The target is the TipAS antibiotic-recognition domain from Bacillota: MLEALKEAMLSGDPAGEAAQRAADLHRQWLGFWWNHYSKEAHAGLARMYVEDERFKAYYDRVHPGAAEFLKEAILIYTGMKDR

The starting binder is a nanobody (VHH), numbered sequentially along its chain: QVQLVESVGGLVQPGDSLRLSCAASGPDVIIAAMAWFRQVPGKEREFVSHIFYNGFTKYADSVEGRFTISRDSAKRTVYLQMNTLAPEDTAAYYCAAVELPPFEEPPRLTFDSWGQGTLVTVSS

Here is the predicted structure of the unmutated complex.
């Protein structure tokens, strides 16, 4: 269940506490798989969630626009957002 | 939930190589990672290797350098190339898969699907 992402979506703020908590939970889950955490790899995965239609559909089932919101939250979390 | 089917294993000699495959079928869900585990009767199932959706891999220390995990372009078939096999590698080998996760507190690792296992015997 994507409860943390859903809560963050209700806030509407990808830089907000709820959105950043969701990004951190995603990072923690990646820790089961990755030997070393990489901000660049995490940001790359977030961008793929929007670019790959299957990933986008997975997250957008939670709420329309969730994939874009998650991408923005993770880009902020990693410091990889280009203003 | 996907269904996982491993290739037939085999009986080989020490120093031989063997390649296992595991194909996922069923619903068109995202497979975030595919993994290999093995089990010697009477012992706990142990991690061998996994490949994450972005291509990152991980190996147990006991197999690193001898085993290589890879996948097909569709990312629904995983392979385990097992080189320099030794009697200690004799086990039932299991394929496992995990779907893209929920954002839960705390985060959990749960394998959603398991194969039935395939026996690899390295003579002693």
């Amino acid at each position: 269940m994507l409860e943390a992402l859903k809560e963050a979506m209700l806030s509407g703020d990808p830089a907000g506490e709820a959105a950043q908590r969701a990004a951190d939970l995603h990072r923690q889950w990646l820790g089961f798989w990755w030997n070393h955490y990489s901000k660049e790899a995490h940001a790359g995965l977030a961008r793929m969630y929007v670019e790959d239609e299957r990933f986008k559909a997975y997250y957008d089932r939670v709420h329309p626009g969730a994939a874009e919101f998650l991408k923005e939250a993770i880009l902020i979390y990693t410091g990889m957002k280009d203003r | 939930q996907v269904q996982l089917v491993e290739s037939v294993g085999g009986l080989v000699q020490p120093g031989d190589s063997l390649r296992l495959s595991c194909a996922a079928s069923g619903p068109d869900v995202i497979i975030a990672a595919m993994a290999w585990f093995r089990q010697v009767p009477g012992k706990e199932r142990e991690f061998v290797s996994h490949i994450f959706y972005n291509g990152f891999t991980k190996y147990a220390d006991s197999v690193e350098g001898r085993f290589t995990i890879s996948r097909d372009s569709a990312k629904r078939t995983v392979y385990l190339q097992m080189n320099t096999l030794a009697p200690e590698d004799t086990a039932a080998y299991y394929c496992a898969a995990v779907e893209l996760p929920p954002f839960e507190e705390p985060p959990r690792l749960t394998f959603d699907s398991w194969g039935q296992g395939t026996l690899v015997t390295v003579s002693s």

The site is mostly helical and rich in aromatic side chains. The binder's CDR1 lies against target W29, W33, R54, F55 and Y58. CDR2 covers target W33, W34, L45 and M48, while CDR3 stretches from target F32 and W33 to Y58 and the N-terminal helix. Every structure here, and every gain, loss or lack of change in binding, is computed rather than measured. Each trial edits the template, meaning the best design so far, and is compared with it.

Trial 1, F52L/E104F, is predicted to bind far more weakly. Binder F52 in CDR2 sits among target W29, L30, W33, W34 and L45, whereas E104 in CDR3 only grazes the target. The variant has no reliable pose. Leucine may fill that aromatic hollow poorly, but the two edits cannot be separated.

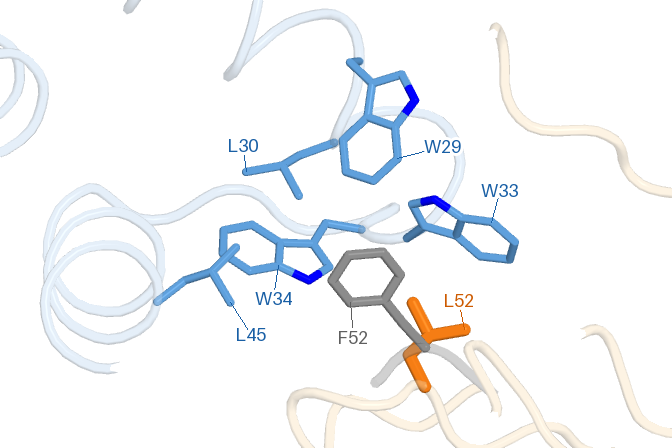
F52L beside target W29, L30, W33, W34 and L45, with the old side chain gray, the new one orange and target residues blue. Only one of the repeated predictions is pictured each time, with dashes for its possible hydrogen bonds; the text counts only contacts that most of the models share.

In trial 2, F56W/F111S, predicted binding is much weaker. Binder F56 in CDR2 rests on target W34 and A41, and F111 in CDR3 on target W33. The variant cannot be placed with confidence. Crowding by the larger ring and loss of cover over target W33 are both plausible causes.

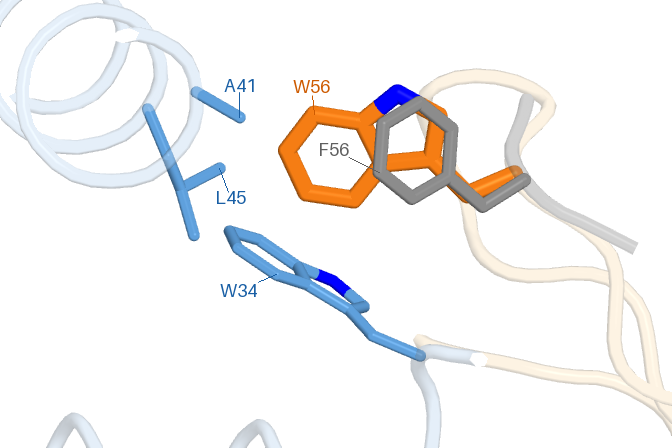
F56W with target W34, A41 and L45.

Trial 3, P101V, is predicted to impair binding severely. This CDR3 proline lies against target W29, and with valine no dependable pose emerges. Valine is also nonpolar, so the cause may be the backbone restraint that proline gives this version of the loop.

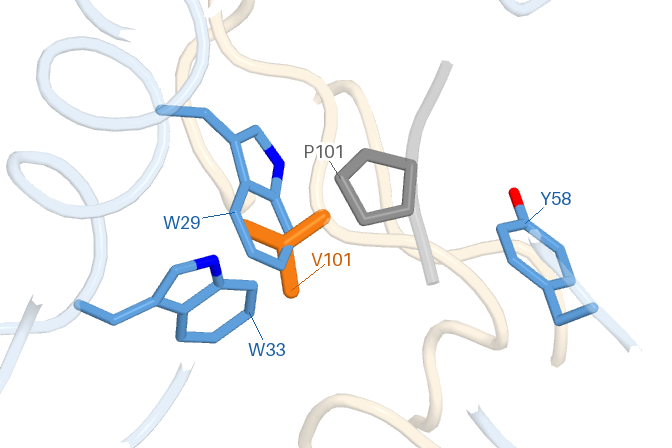
P101V laid onto the earlier pose, with target W29, W33 and Y58.

Trial 4, V98N/F103S, is predicted to improve binding and becomes the template. In CDR3, N98 leans on target W33 as the valine did. Binder F103 had nestled among target L2, L5, A22, H26 and L70, but serine makes no lasting contact, and the salt bridge from binder E105 to target R21 disappears. These losses do not explain the gain. CDR3 may settle differently, and neither edit can be credited alone.

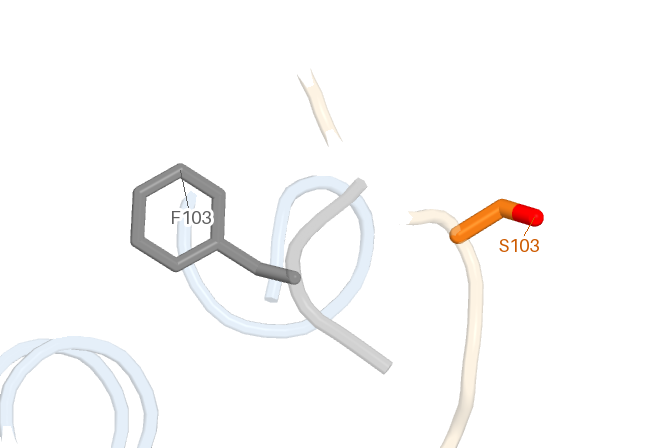
F103S, with the old binder laid onto the new pose and no target residue near enough to draw.

Trial 5, Y53L/P102A, is predicted to be strongly deleterious. Binder Y53 in CDR2 lies on target M48 and F55, and P102 in CDR3 on target W29. The variant finds no convincing arrangement. It gives up an aromatic ring and a backbone restraint together, and either could matter.

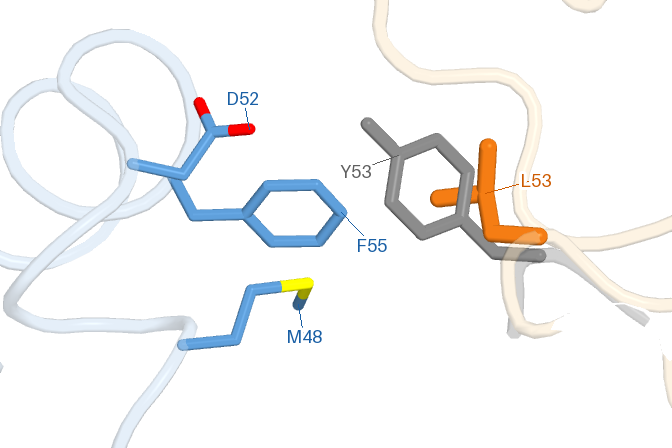
Y53L laid onto the earlier pose, with target M48, D52 and F55.

Trial 6, T57Y/E105V, is predicted to diminish binding greatly. Binder T57 in CDR2 only brushes target N35, and E105 skims target M1, A4, R21 and L25. Such faint contacts do not explain why the variant's pose becomes unreliable.

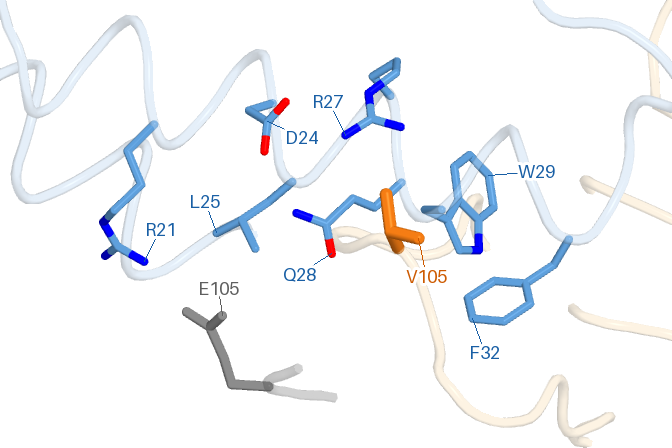
E105V laid onto the earlier pose, near target R21, L25, Q28 and W29.

With N54T in trial 7, predicted binding is far weaker. Binder N54 in CDR2 touches target L45, and the threonine variant has no trustworthy pose. Asparagine adopts turn geometries that most residues tolerate poorly, so it may be shaping the loop as well as touching the target.

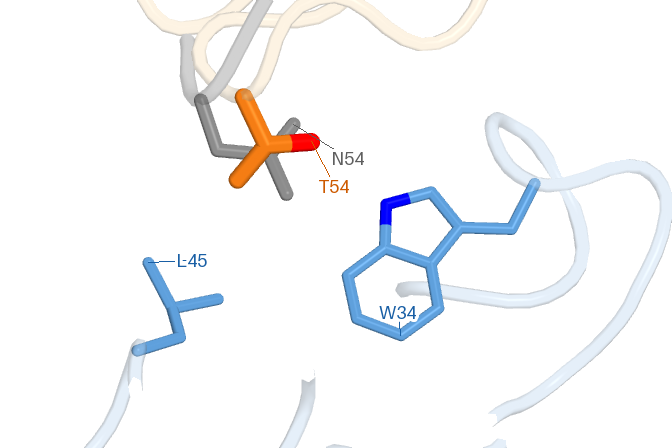
N54T with target W34 and L45.

Trial 8, F52N/N98L, is predicted to bind much more weakly. Binder F52 is surrounded by target W29, L30, W33 and W34, and N98 adjoins target W33. No firm pose results. A small polar amide seems a poor filling for the hollow around F52, though N98L may contribute.

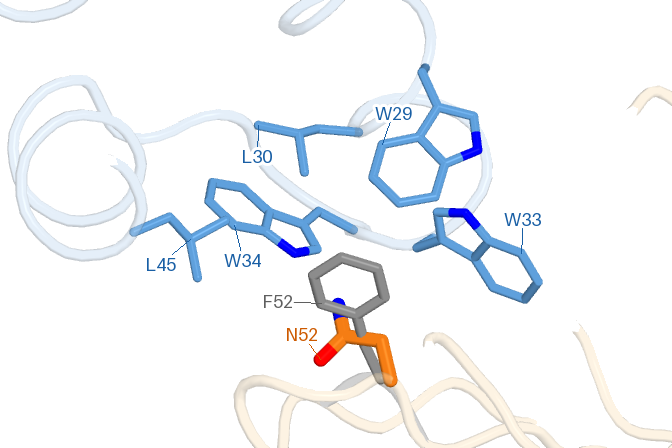
F52N laid onto the earlier pose, with target W29, L30, W33, W34 and L45.

Trial 9, A33W/N54M, is predicted to impair binding heavily. Binder A33 in CDR1 sits against target W33, where a bulky indole may not fit, and methionine replaces the asparagine beside target L45. The variant's placement is uncertain, and either edit could be responsible.

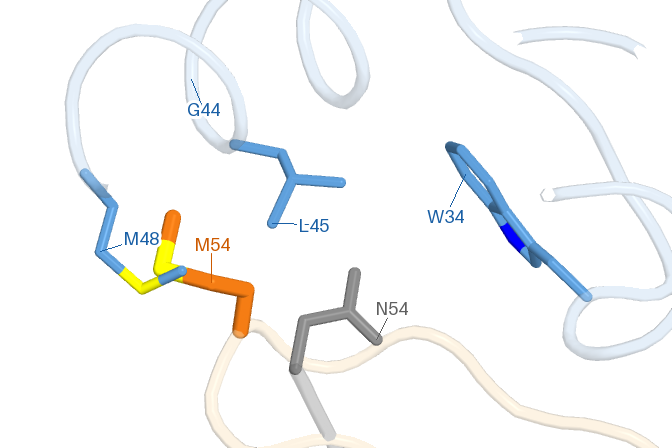
N54M with target W34, G44, L45 and M48.

Trial 10, P101V/P102G, is predicted to boost binding and is carried forward. In the template, binder P101 rests on target Y58 and P102 on target W29. Their replacements only graze target Y58, so direct contact does not explain the gain. Removing both prolines may let CDR3 take a more suitable path. P101V alone was predicted to be very harmful in trial 3, but that was on a different template, so the reversal cannot be assigned to P102G alone.

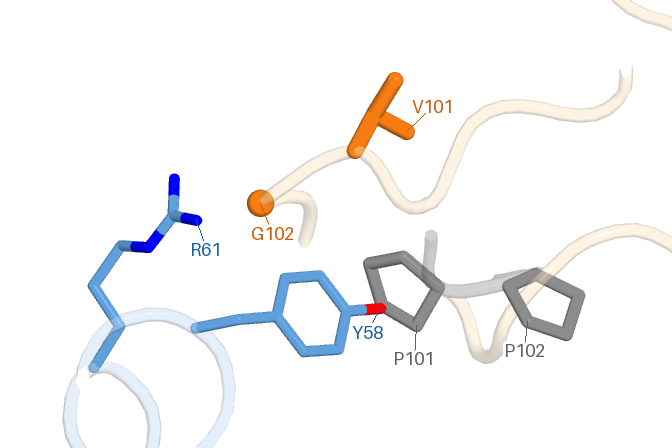
P101V/P102G, with the old binder laid onto the new pose, beside target Y58 and R61.

Trial 11, Y53W, is predicted to bind far more weakly. Binder Y53 now fits against target L45, M48, Y49 and F55 and hydrogen-bonds to Y49. Tryptophan keeps only M48 and F55. The binder also loses the V29 backbone hydrogen bond to target R54, the I30 contact with target Y58 and the L100 contact with target W29. New contacts from binder F52 to target L45 and binder E104 to target L2 evidently do not compensate. The site appears to suit tyrosine's shape and hydroxyl, which a larger ring cannot mimic.

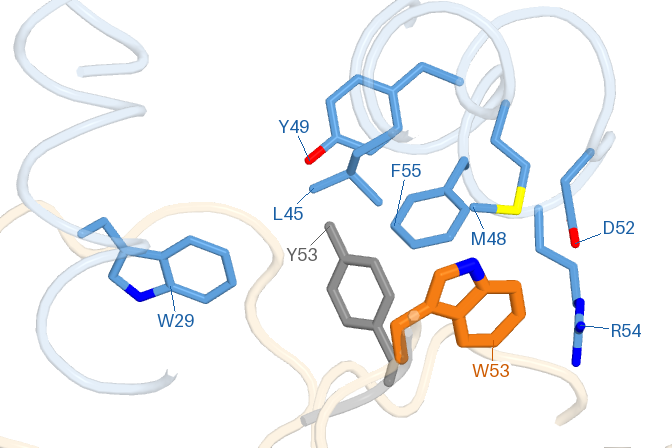
Y53W with target W29, L45, M48, Y49, R54 and F55.

Trial 12, F52I/Y53M, is predicted to be highly deleterious. It removes both the binder ring among target W29, L30, W33 and W34 and the one bonded to target Y49, and no credible pose remains. Both replacements are hydrophobic, which suggests that hydrophobicity alone is not enough for this pair.

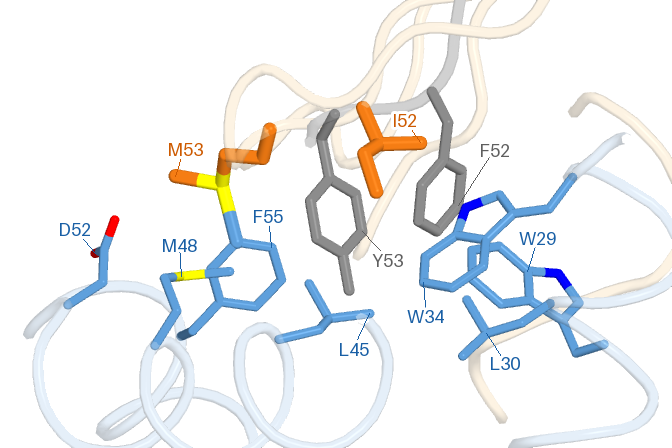
F52I/Y53M with target W29, L30, W34, L45, M48 and F55.

In trial 13, Y53V, predicted binding is much weaker. Valine still meets target M48 and F55 but loses L45 and Y49, including the hydrogen bond. Binder F52 picks up target L45, while binder L100 leaves target W29. Since a smaller and a larger residue lose the same partners, tyrosine's particular fit probably matters more than bulk.

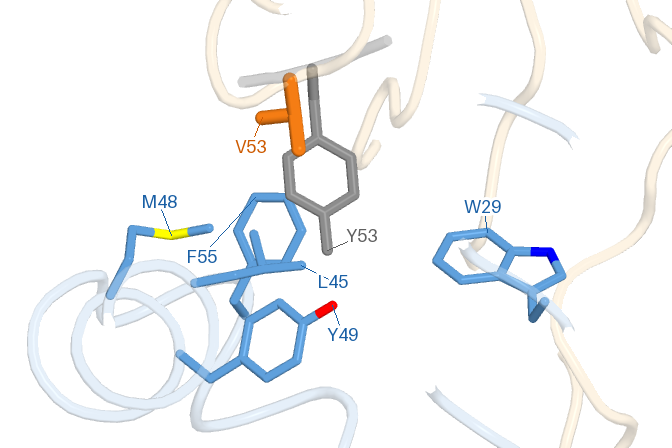
Y53V with target W29, L45, M48, Y49 and F55.

Trial 14, P106M, is predicted to bind more tightly and becomes the template. The CDR3 proline grazes target M1 and L2, and methionine instead grazes target W29 and F32. Neither contact is substantial enough to explain the gain. The change of neighbors suggests that the loop shifts once this proline is gone.

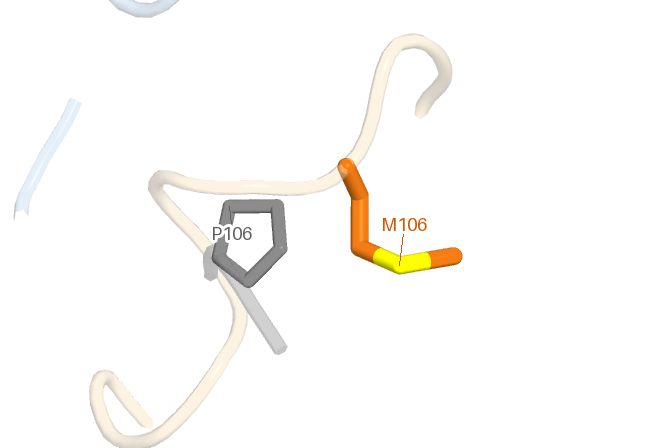
P106M, with the old binder laid onto the new pose and no target residue close enough to show.

Trial 15, F56V/L109V, is predicted to diminish binding sharply. Binder position 56 keeps target W34 but loses A41, and position 109 in CDR3 keeps target F32 but loses W33. Binder E105 also comes near the like charge of target E3. Both valines seem too short to span their patches, although their shares of the loss are unknown.

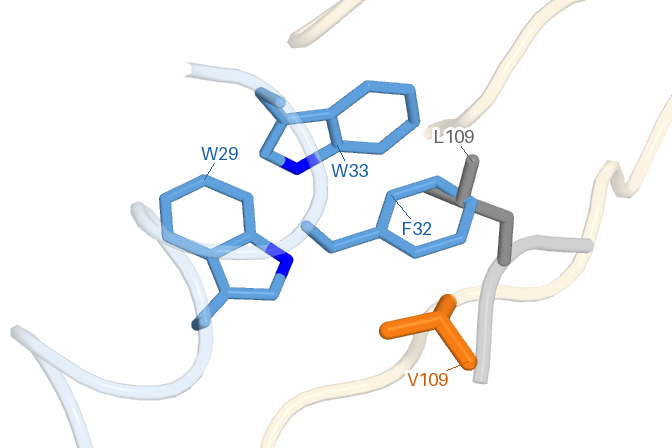
L109V with target W29, F32 and W33.

Trial 16, Y53S/L100I, is predicted to impair binding greatly. Binder Y53, which now also reaches target W29, gives way to a serine that loses the bond to target Y49 and only brushes L45, M48 and F55. In CDR3, L100 lies on target W29, F55 and Y58, with a backbone hydrogen bond to Y58. Isoleucine loses that bond and keeps only faint contact. Binder I30, A32 and N54 also lose contacts, while F52 gains target L45. The pair appears to loosen all three loops.

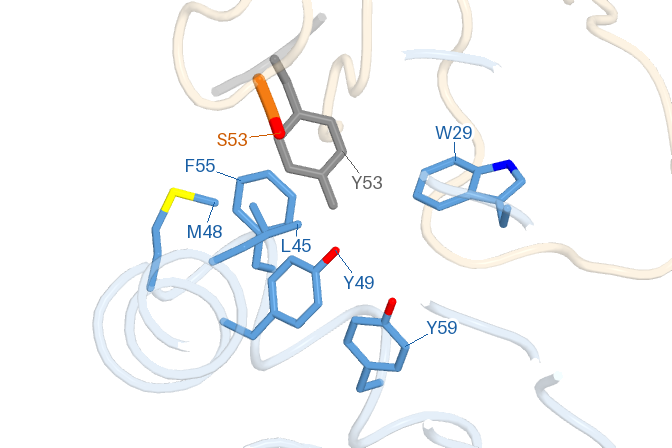
Y53S with target W29, L45, M48, Y49, F55 and Y59.

Trial 17, H50D, is predicted to be severely deleterious. Binder H50 in CDR2 lies against target W33 and hydrogen-bonds to its backbone. With aspartate the pose is no longer dependable. A short carboxylate probably cannot replace that ring and its bond, and would be costly to bury.

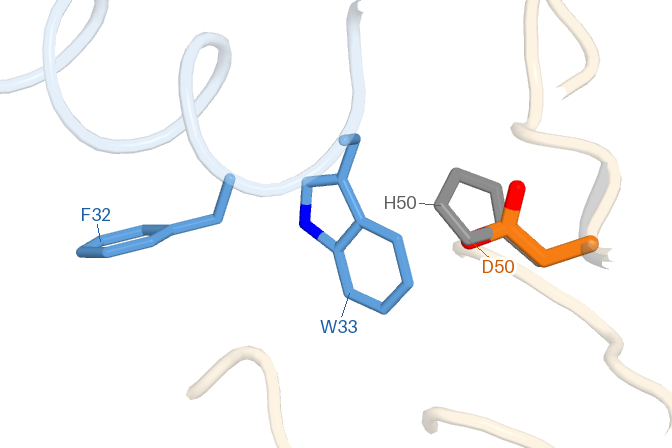
H50D laid onto the earlier pose, with target F32 and W33.

Trial 18, F56I/N98L, is predicted to bind far more weakly. Binder F56 covers target W34 and A41, N98 meets target W33, and the variant has no secure placement. Phenylalanine's flat face may suit W34 better than a branched chain does, but N98L also appeared in trial 8 and could be responsible.

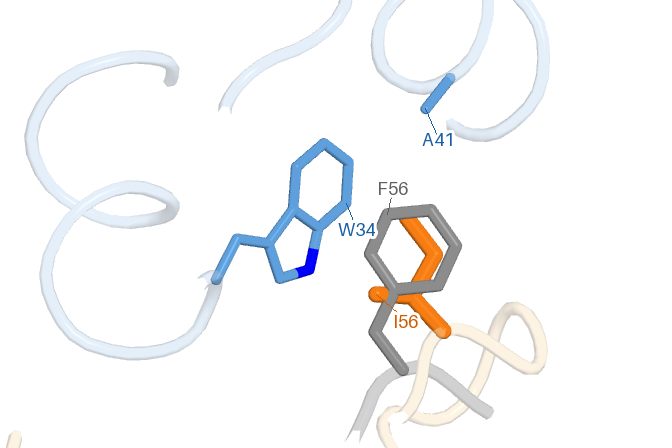
F56I with target W34 and A41.

In trial 19, E104R, predicted binding is weaker. Peripheral at the start, binder E104 now lies against target W29 and Y59 and hydrogen-bonds to target Y58 and Y59. Arginine loses all of this and merely grazes target L2. A carboxylate accepts hydrogen bonds from tyrosine hydroxyls well, which likely explains its advantage over a longer, positive donor.

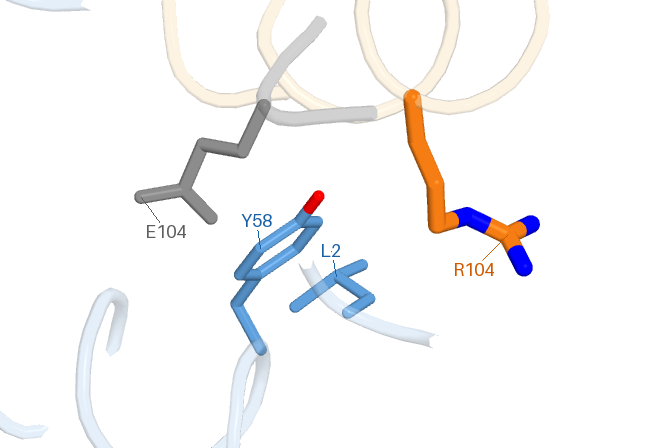
E104R, with the old binder laid onto the new pose, beside target L2 and Y58.

The best design overall is the template from trial 14, carrying V98N/P101V/P102G/F103S/P106M. It has a confidently modelled interface and is predicted to bind far more tightly than the start: QVQLVESVGGLVQPGDSLRLSCAASGPDVIIAAMAWFRQVPGKEREFVSHIFYNGFTKYADSVEGRFTISRDSAKRTVYLQMNTLAPEDTAAYYCAANELVGSEEMPRLTFDSWGQGTLVTVSS

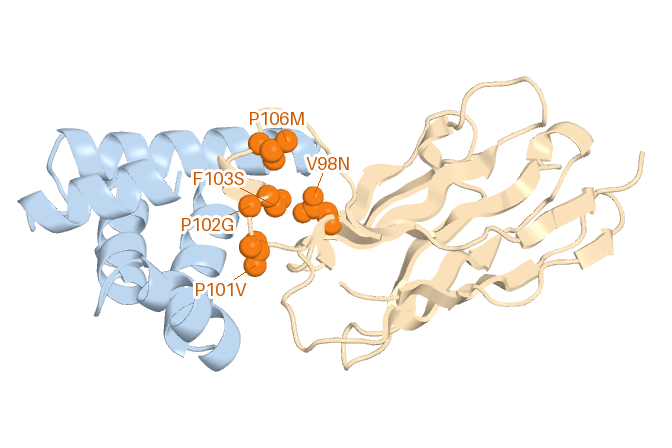
The final complex, with the target pale blue, the binder pale orange and side chains that differ from the start as orange spheres.

The predictions favor a binder that keeps its CDR2 core against the target's aromatic surface. The clearest cases, each tested alone, are tyrosine at binder 53, filling the space by target L45, M48 and F55 and bonding to Y49; histidine at 50 against target W33; and asparagine at 54 beside target L45. Paired edits also support keeping phenylalanine at binder 52 and 56 around target W34, leucine at 100 against target W29, F55 and Y58, and A33, L109 and F111 around target W33, though none of these is isolated.

The predicted gains all come from CDR3, where the favored loop has fewer prolines and serine at 103. In that loop, binder S103 hydrogen-bonds to target W29, E104 to target Y58 and Y59, and E105 to the backbone of target M1 and L2. The predictions argue against resizing Y53, replacing the CDR2 rings with aliphatic or small polar residues, placing an acid at 50, or reversing the charge at 104. CDR3 edits are best judged in their current loop, since both the effect of an edit and the role of a residue can change with its neighbors.